# Shaping a minibinder against dihydroneopterin aldolase

The starting design was a helical minibinder of 78 residues that laid its second helix across a loop-rich surface of dihydroneopterin aldolase, a folate biosynthesis enzyme, from Rhodospirillales. Every structure and every effect on binding described here came from computation, and none was measured in an experiment.

Target sequence: MPITSARILLENFAVTVDIGIHDFERGQPQRVLVSVEMEVDVDPTGAGDDIERVLDYDFVRTEILDLVSEQRFNLQETFCHAIIQIIAERSAVRWVRVTTRKPDVYEDCEAVGFSLLYER

Starting binder sequence: RAREAIRAFAEERGSPEEGEAFYRQLRARIKNFIKRNPDLSEEEIRRALYEEFKSQMGERFEEYRPIYEVALEEELAQ

Here is the predicted structure of the unmutated complex.
């Protein structure tokens, strides 16, 4: 039976990032939850339990950590977009959705988030 | 009492909007810390958050302490 779709998910990866438009936010890193969902090329006969036949997802976490260590952001949109650009460099990625959530903005809601979708 | 702390902080920063935004984010951060750590006692929560806040604020710790203490007591009263 042929497999026609495969997705990689990174869910609620917690990072601390220097982000926000308020002066009090500068230099005060905040907890942000990053979720990435991407559809990747799949061998219709499966991977045969061979890691070399699938896209290695470790780069997603590593690249996000490097990104937040190297710059600050004003907006969640810009942070989402930067993550998408990194992931879109992989030709095996058919589409990717990046969602960020700031849980520490308002005491009476779960989070304020932003989500971008890139389709090749 | 929370309003007085916000007002004092806003006067030092020159904007009522910045003071309210800071206080709301501080309240949310404390609330979420408590939710993530349901097994900690009140004393353990106070100690952990004070150490985190002191570490994050550095030399500005004393400037932020009054509004932080108001926010902490509000959330602990929940």
């Amino acid at each position: 039976m042929p497999i026609t779709s495969a997705r990689i998910l990174l869910e609620n990866f917690a990072v601390t990032v220097d982000i926000g438009i308020h002066d009090f936010e500068r230099g005060q890193p905040q907890r942000v939850l990053v979720s990435v969902e991407m559809e990747v090329d799949v061998d219709p006969t499966g991977a045969g339990d061979d890691i070399e036949r699938v896209l290695d997802y470790d780069f997603v976490r590593t690249e996000i950590l490097d990104l937040v260590s190297e710059q600050r952001f004003n907006l969640q949109e810009t942070f989402c977009h930067a993550i998408i650009q990194i992931i879109a460099e992989r030709s095996a990625v058919r589409w990717v959705r990046v969602t960020t959530r700031k849980p520490d903005v308002y005491e009476d809601c779960e989070a304020v988030g932003f989500s971008l979708l890139y389709e090749r | 009492r929370a309003r007085e702390a916000i007002r004092a902080f806003a006067e030092e920063r020159g904007s009522p909007e910045e003071g309210e935004a800071f206080y709301r984010q501080l309240r949310a951060r404390i609330k979420n810390f408590i939710k993530r750590n349901p097994d900690l006692s009140e004393e353990e929560i106070r100690r952990a958050l004070y150490e985190e806040f002191k570490s994050q604020m550095g030399e500005r710790f004393e400037e932020y302490r009054p509004i932080y203490e108001v926010a902490l007591e509000e959330e602990l009263a929940q």

Helix 2 bridged two stretches of the target. At one end, binder Glu18, Ala21 and Phe22 gathered around target Phe24, the first two also meeting target His22. In the middle, binder Gln25 reached both Phe24 and Val105 of the target. Binder Arg24, Ala28, Arg29, Lys31 and Asn32 lined the target loop running from Pro103 to Glu107. Around the edges, binder Lys35 paired with target Glu110, binder Arg36 lay against target Arg31, and Gln56 of binder helix 3 hydrogen-bonded to target Gln28.

Each mutant was made from the best design then available, called the baseline, and compared with it.

## Helix 2 and its polar contacts

The first substitution was N32F. Binder Asn32 had formed hydrogen bonds to target Asp104 and to the backbone of target Pro103. The mutant was a far poorer predicted binder and was discarded. It could not be placed reliably on the target, so its contacts were unknown. A phenyl ring is bulkier than an amide and cannot replace its hydrogen bonds, which suggested that this loop needed a compact polar partner.

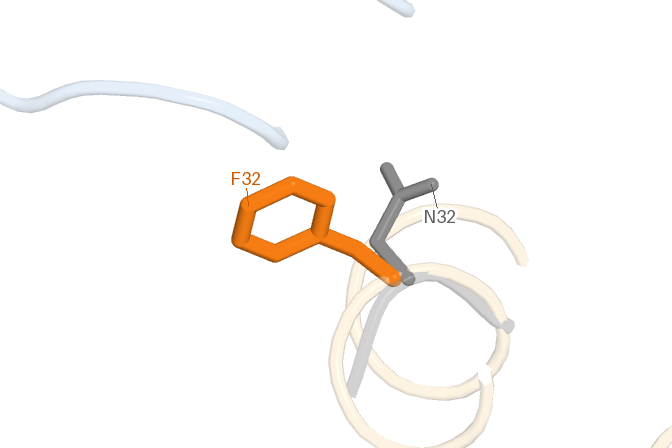
N32F is shown with the old binder laid onto the new pose, the old side chain gray and the new one orange; target residues, blue in other close-ups, are too distant to be drawn. In every panel, a dashed line is a polar contact in that particular model; the text counts only contacts that most of the models share.

In R13T/Q25R/K54S, the main interface residue changed was binder Gln25, which had rested on target Phe24 and Val105 and hydrogen-bonded to target Glu25. Binder Arg13 had only grazed Phe24, and Lys54 had no lasting contact. Predicted affinity decreased, and the starting design remained the baseline. Arg25 kept the packing and formed a salt bridge with Glu25, but it also brought positive charge near target Lys102. Neither Thr13 nor Ser54 engaged the target, and binder Ala21 lost its contact with target His22. Repulsion may have offset the new salt bridge, although the substitutions were not separated.

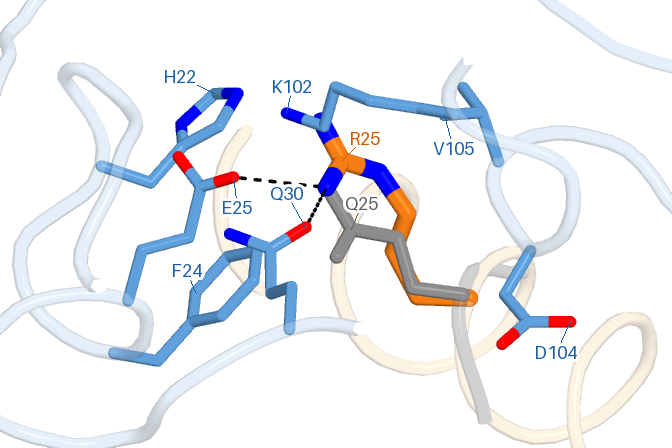
Q25R is shown among target residues including Phe24, Glu25, Lys102 and Val105.

L26A shortened a helix 2 leucine that had made no consistent contact with the target. The substitution was computed to be favorable, and the mutant became the baseline. Ala26 did not engage the target either, but contacts shifted around it. Binder Arg27 gained a salt bridge with target Glu107, and binder Glu18 gained a hydrogen bond to the backbone of target Asp23, while approaching that residue's negative charge. Binder Ala28 lost its packing against Glu107, and binder Lys35 its pairing with target Glu110. The smaller side chain may have let the helix settle differently.

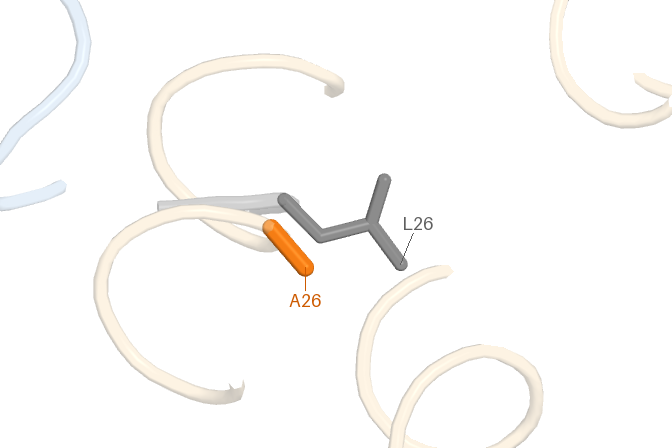
L26A is shown with no target residue near enough to be drawn.

## The rim beside target Glu107

E75I replaced a helix 4 glutamate that had just brushed target Glu107. Predicted affinity was essentially unchanged, so the substitution was not kept. Ile75 was equally peripheral. Binder Ala28 regained its contact with Glu107, while binder Lys31 lost its hydrogen bond to that residue's backbone. Removing an acid so loosely associated with the target apparently offered little.

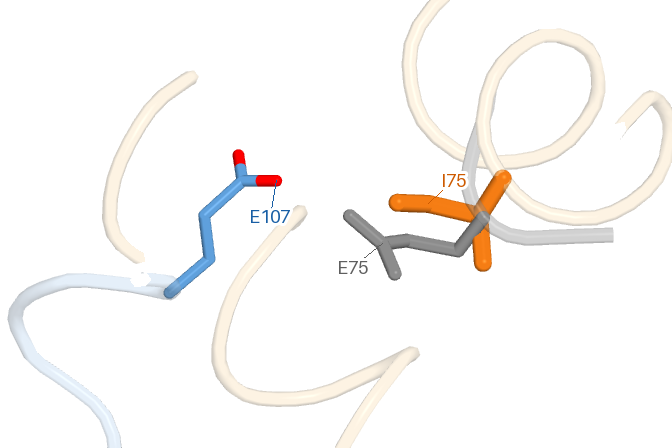
E75I is shown beside target Glu107.

R29K/K31G/E75A altered the same region. Binder Arg29 had leaned on target Asp104, Lys31 had packed against target Glu107 and bonded to its backbone, and Glu75 had skimmed Glu107. This mutant underperformed in silico and was set aside. Lys29 still met Asp104, but Gly31 and Ala75 had no stable contact. The lost interactions at position 31, together with glycine's tendency to loosen a helix, offered a plausible but unisolated cause.

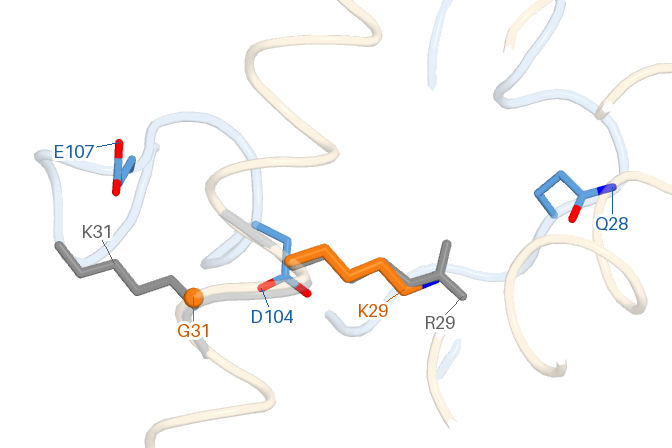
R29K and K31G are shown with target Gln28, Asp104 and Glu107.

## From target Phe24 across to Tyr106

A21D/F22E/R60E changed binder Ala21, which had sat against target His22 and Phe24; binder Phe22, which had also met Phe24; and binder Arg60, which had hydrogen-bonded to the backbone of target Asp23. The combination was computed to be strongly unfavorable and was dropped. No dependable binding arrangement emerged. Carboxylates were probably ill suited to covering an aromatic ring, particularly one flanked by the acidic Asp23 and Glu25 of the target.

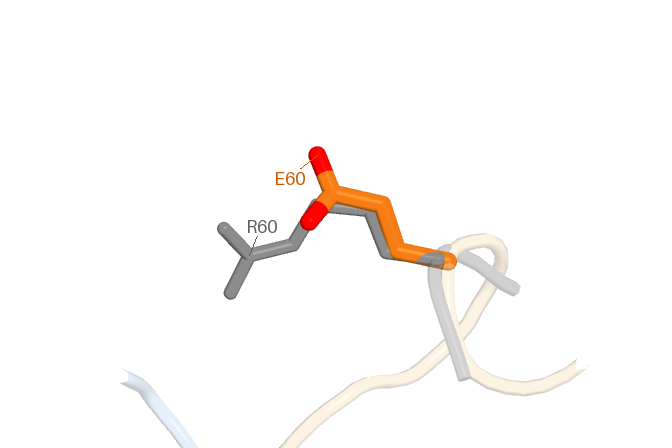
R60E is shown with the old binder laid onto the new pose and no target residue within drawing range.

Next came Q25H/Q56N. In the baseline, binder Gln25 had contacted target Phe24 and hydrogen-bonded to target Glu25, while binder Gln56 had only lightly touched target Gly27 and Gln28. The mutant was predicted to bind more tightly, and both substitutions were carried forward. His25 packed against target Phe24 and Gln30 and hydrogen-bonded to the backbone of target Asp104, and Asn56 settled against Gln28. Binder Arg13 gained a salt bridge with target Asp23, and binder Arg29 reached target Gln28 and the Pro29 backbone, although binder Ala28 and Lys31 lost some packing. Histidine offers a flat ring that can also hydrogen-bond, which may have helped it link the two target stretches, but Asn56 could have shared the credit.

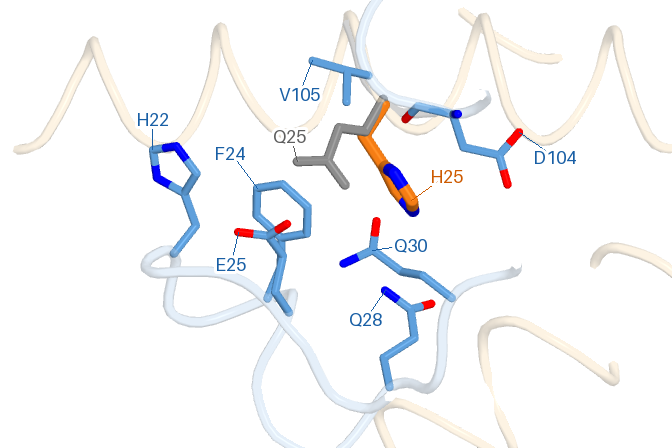
Q25H is shown with nearby target residues including Phe24, Glu25, Gln30 and Asp104.

R24Q/A28G involved two binder residues that had lain against target Tyr106. Arg24 had also formed a salt bridge with target Glu107, and Ala28 had also contacted target Asp104. Predicted affinity decreased sharply, leaving the baseline in place. Gln24 retained Tyr106 but exchanged the salt bridge for a backbone hydrogen bond, and Gly28 scarcely reached the loop. Binder Lys31 now paired with Glu107, while binder Glu75 brought a like charge close to it. Losing the arginine's charge, the alanine's snug, helix-favoring methyl group, or both probably accounted for the result.

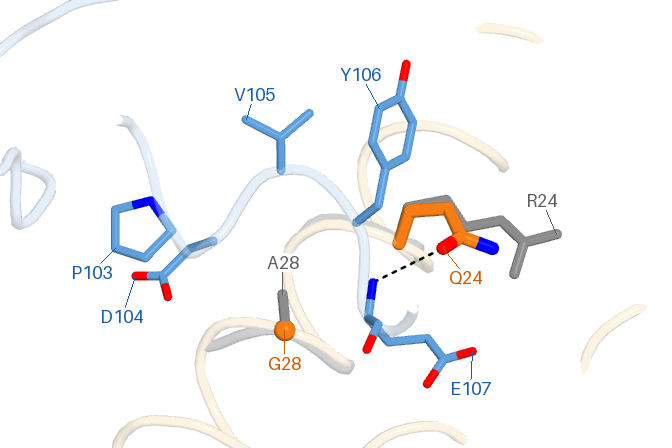
R24Q and A28G are shown against the target loop from Pro103 to Glu107.

Before the substitutions A21Y/N56Y/R60K, binder Ala21 had fitted against target His22 and Phe24, binder Asn56 had met target Gln28, and binder Arg60 had bonded to the backbones of target Asp23 and Arg26. The mutant was predicted to bind much more weakly and was not retained. Tyr21 kept the same partners, Tyr56 touched target Gln28 and Pro29, and Lys60 formed a salt bridge with Asp23 in place of the backbone bonds. Packing was lost between binder Met57 and Phe24 and between binder Glu18 and Asp23. The large rings may have crowded a close fit, and lysine may have been an inadequate replacement for arginine's broad hydrogen-bonding group.

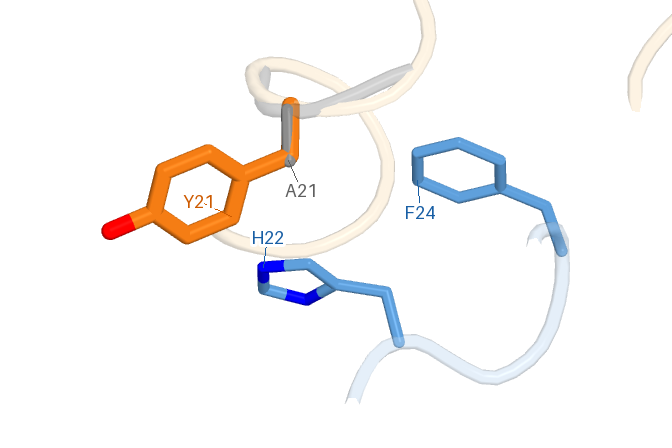
A21Y is shown with target His22 and Phe24.

F22Y/R24Q/A28Y spanned both patches. Binder Phe22 had contacted target Phe24, binder Arg24 had engaged target Tyr106 and Glu107, and binder Ala28 had nestled against target Asp104 and Tyr106. The mutant greatly underperformed in silico, and the baseline stood. Its position on the target was too uncertain to assign contacts. Tyrosine may have been too large for the space at position 28, though either accompanying substitution could have contributed.

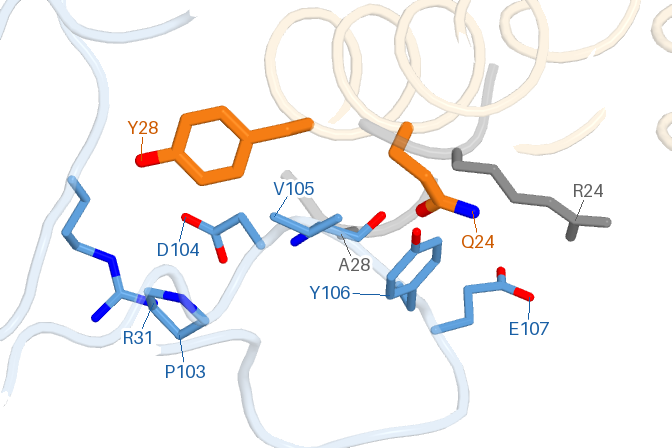
R24Q and A28Y are shown with target Arg31 and the target loop from Pro103 to Glu107.

## The supporting helices and the patch around target Asp23

P66E replaced a helix 4 proline that had no persistent target contact. It was computed to be about neutral and was not adopted. Glu66 also stayed off the interface. A hydrogen bond appeared between binder His25 and target Gln28, illustrating that an extra modelled contact need not improve a design.

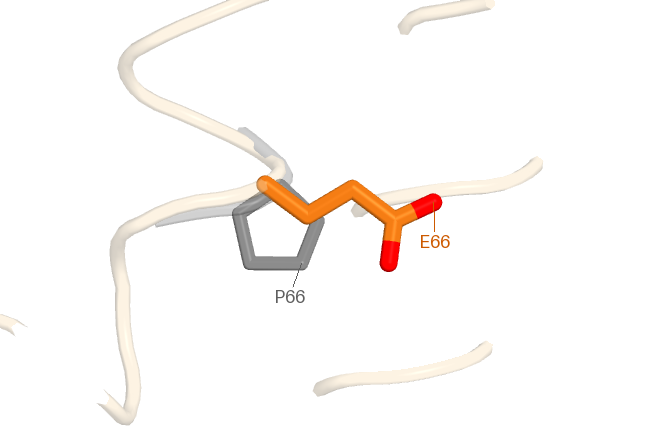
P66E is shown without target residues, none being close enough to draw.

R13T/H25Q changed binder Arg13, which had paired with target Asp23, and binder His25, which had contacted target Phe24, Gln30 and the Asp104 backbone. The result was a poorer predicted binder, so both baseline residues stayed. Thr13 made no lasting contact, and Gln25 resumed its original interactions with target Phe24, Glu25 and Val105. Binder Glu18 lost contacts with Asp23 and Phe24. This was consistent with a preference for histidine at position 25, but R13T, present in two unfavorable mutants, could also have been responsible.

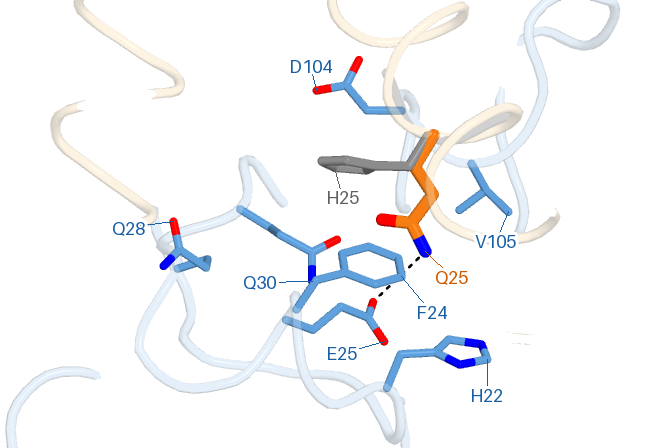
H25Q is shown among target residues including Phe24, Glu25, Gln30, Asp104 and Val105.

I45V/E63A/R65E altered one residue in helix 3 and two in helix 4, none of which had steadily touched the target. This mutant outperformed the baseline in silico and replaced it. The new side chains also lay outside the interface, but binder Phe53 gained packing against target Gln28. Target Asp23 acquired a salt bridge from binder Arg60 and a hydrogen bond from binder Tyr64, while losing its salt bridge with binder Arg13 and its packing with binder Glu18. A small adjustment of the supporting helices may have been responsible, with no single substitution identifiable as the cause.

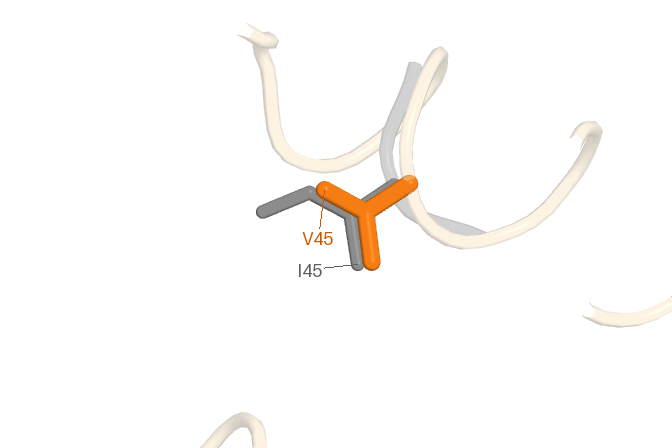
I45V is shown with no target residue close enough to appear.

## The flanks at target Gln28, Arg31 and Glu107

In R24H/N56I/E75I, binder Arg24 had engaged target Tyr106 and Glu107, binder Asn56 had rested on target Gln28, and binder Glu75 had grazed Glu107. A large decrease in predicted affinity ruled the mutant out. His24 kept Tyr106 but lacked the salt bridge, while Ile56 and Ile75 packed against Gln28 and Glu107, respectively. Binder Arg29 lost its hold on target Gln28 and Pro29, and binder Glu18 its packing against target Phe24. Binder Arg27 and Lys31 formed salt bridges with Glu107, but these apparently could not make up for the losses.

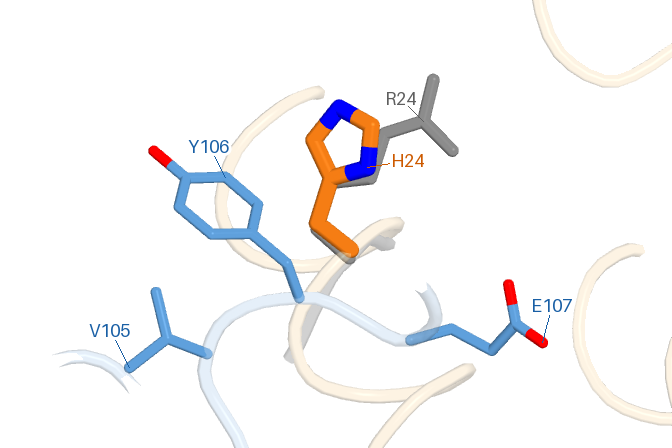
R24H is shown with target Val105, Tyr106 and Glu107.

F53A removed a helix 3 ring that had lain against target Gln28. The mutant was predicted to bind more weakly, and Phe53 was kept. Ala53 hardly reached Gln28. Binder Arg24 lost its salt bridge with target Glu107 and binder His25 its contact with target Gln30, although His25 and binder Ala28 both gained packing against target Val105. This single substitution suggested that the ring both covered Gln28 and helped position helix 2.

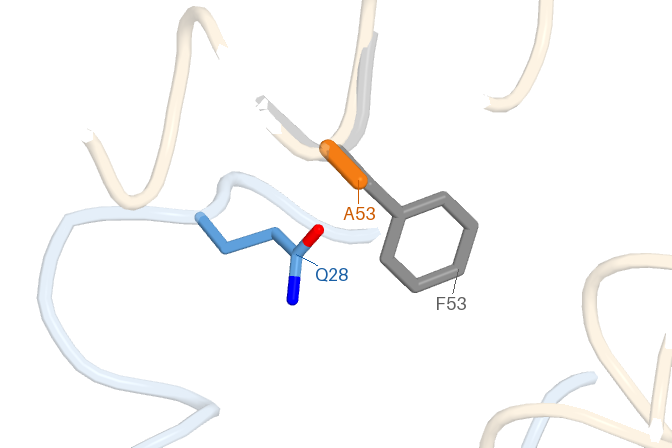
F53A is shown next to target Gln28.

R24L/Y64R replaced binder Arg24, the partner of target Tyr106 and Glu107, and binder Tyr64, which had hydrogen-bonded to target Asp23 and contacted target Phe24. The pair was computed to be unfavorable and was not carried forward. Leu24 preserved only the Tyr106 packing, while Arg64 formed a salt bridge with Asp23 and still met Phe24. Binder Glu18 lost packing against Phe24, as did binder Phe53 against target Gln28. Leucine's inability to pair with Glu107 was a likely contributor, in keeping with the other replacements of Arg24, though none was tested alone.

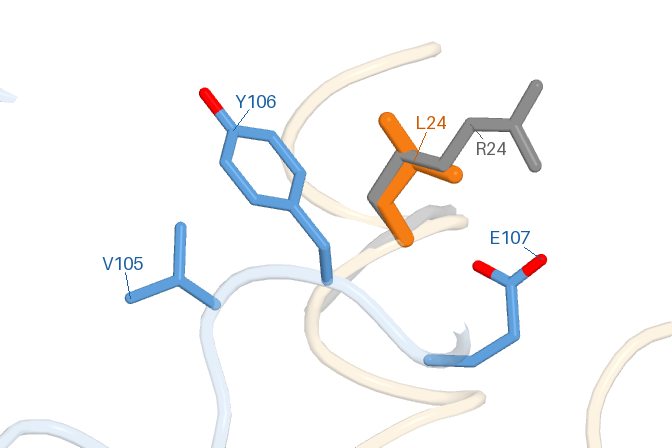
R24L is shown beside target Val105, Tyr106 and Glu107.

R36Y exchanged a binder arginine that had packed against target Arg31 despite their like charges. Predicted affinity decreased, and the baseline was unchanged. Tyr36 found no stable target contact. Binder His25 lost target Gln30, and binder Arg29 lost target Gln28 and Pro29, while binder Glu18 and Asn56 gained packing against target Asp23 and Pro29, respectively. Arginines can pack together through their flat ends and long stems, and that contact may have been worth more than relief from repulsion.

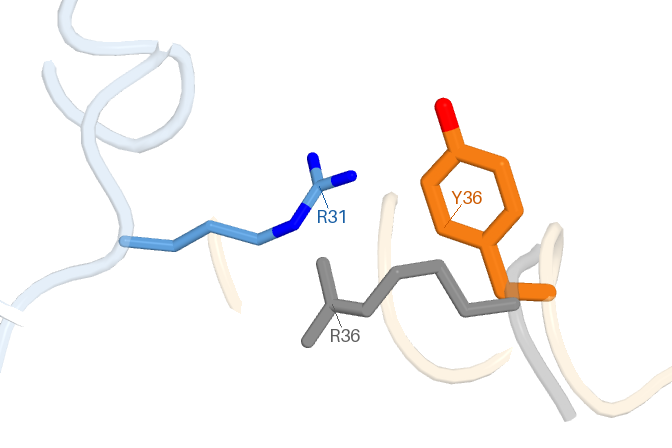
R36Y is shown with target Arg31.

## The interface as a whole

The best design overall carried Q25H/L26A/I45V/Q56N/E63A/R65E. It was a far better predicted binder than the starting design, and its interface was modelled with confidence.

Final binder sequence: RAREAIRAFAEERGSPEEGEAFYRHARARIKNFIKRNPDLSEEEVRRALYEEFKSNMGERFEAYEPIYEVALEEELAQ

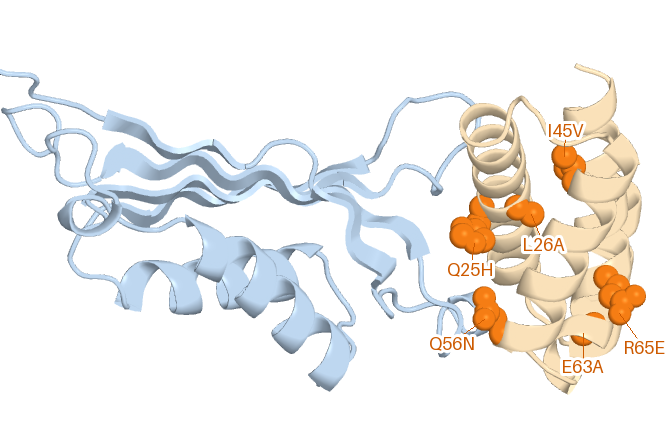
The whole final complex is shown with the target pale blue, the binder pale orange and the side chains that differ from the start as orange spheres.

The predictions favored a binder that surrounded target Phe24 while holding the loop from Pro103 to Glu107. On the binder, this meant a small Ala21, an aromatic Phe22 and a nonpolar Met57 against the target ring, with Glu18 bonding to target His22 and the hydrogen-bond donors Arg60 and Tyr64 facing target Asp23. The polar ring of binder His25 joined the two patches. Along the loop, the favored binder residues were a positive Arg24, a small Ala28, long-reaching Arg29 and Lys31, and a compact polar Asn32. Binder Phe53 and Asn56 covered target Gln28, and binder Arg36 met target Arg31.

Single substitutions gave the clearest support to binder Asn32, Phe53 and Arg36, and to Ala26, which showed that a position outside the interface could matter. The remaining preferences were inferred from contacts and combined substitutions. Within that limit, the predictions favored avoiding acids at binder positions 21 and 22, bulky rings at 21, 28 and 32, glycine in the contact helix, and loss of the positive charge at 24.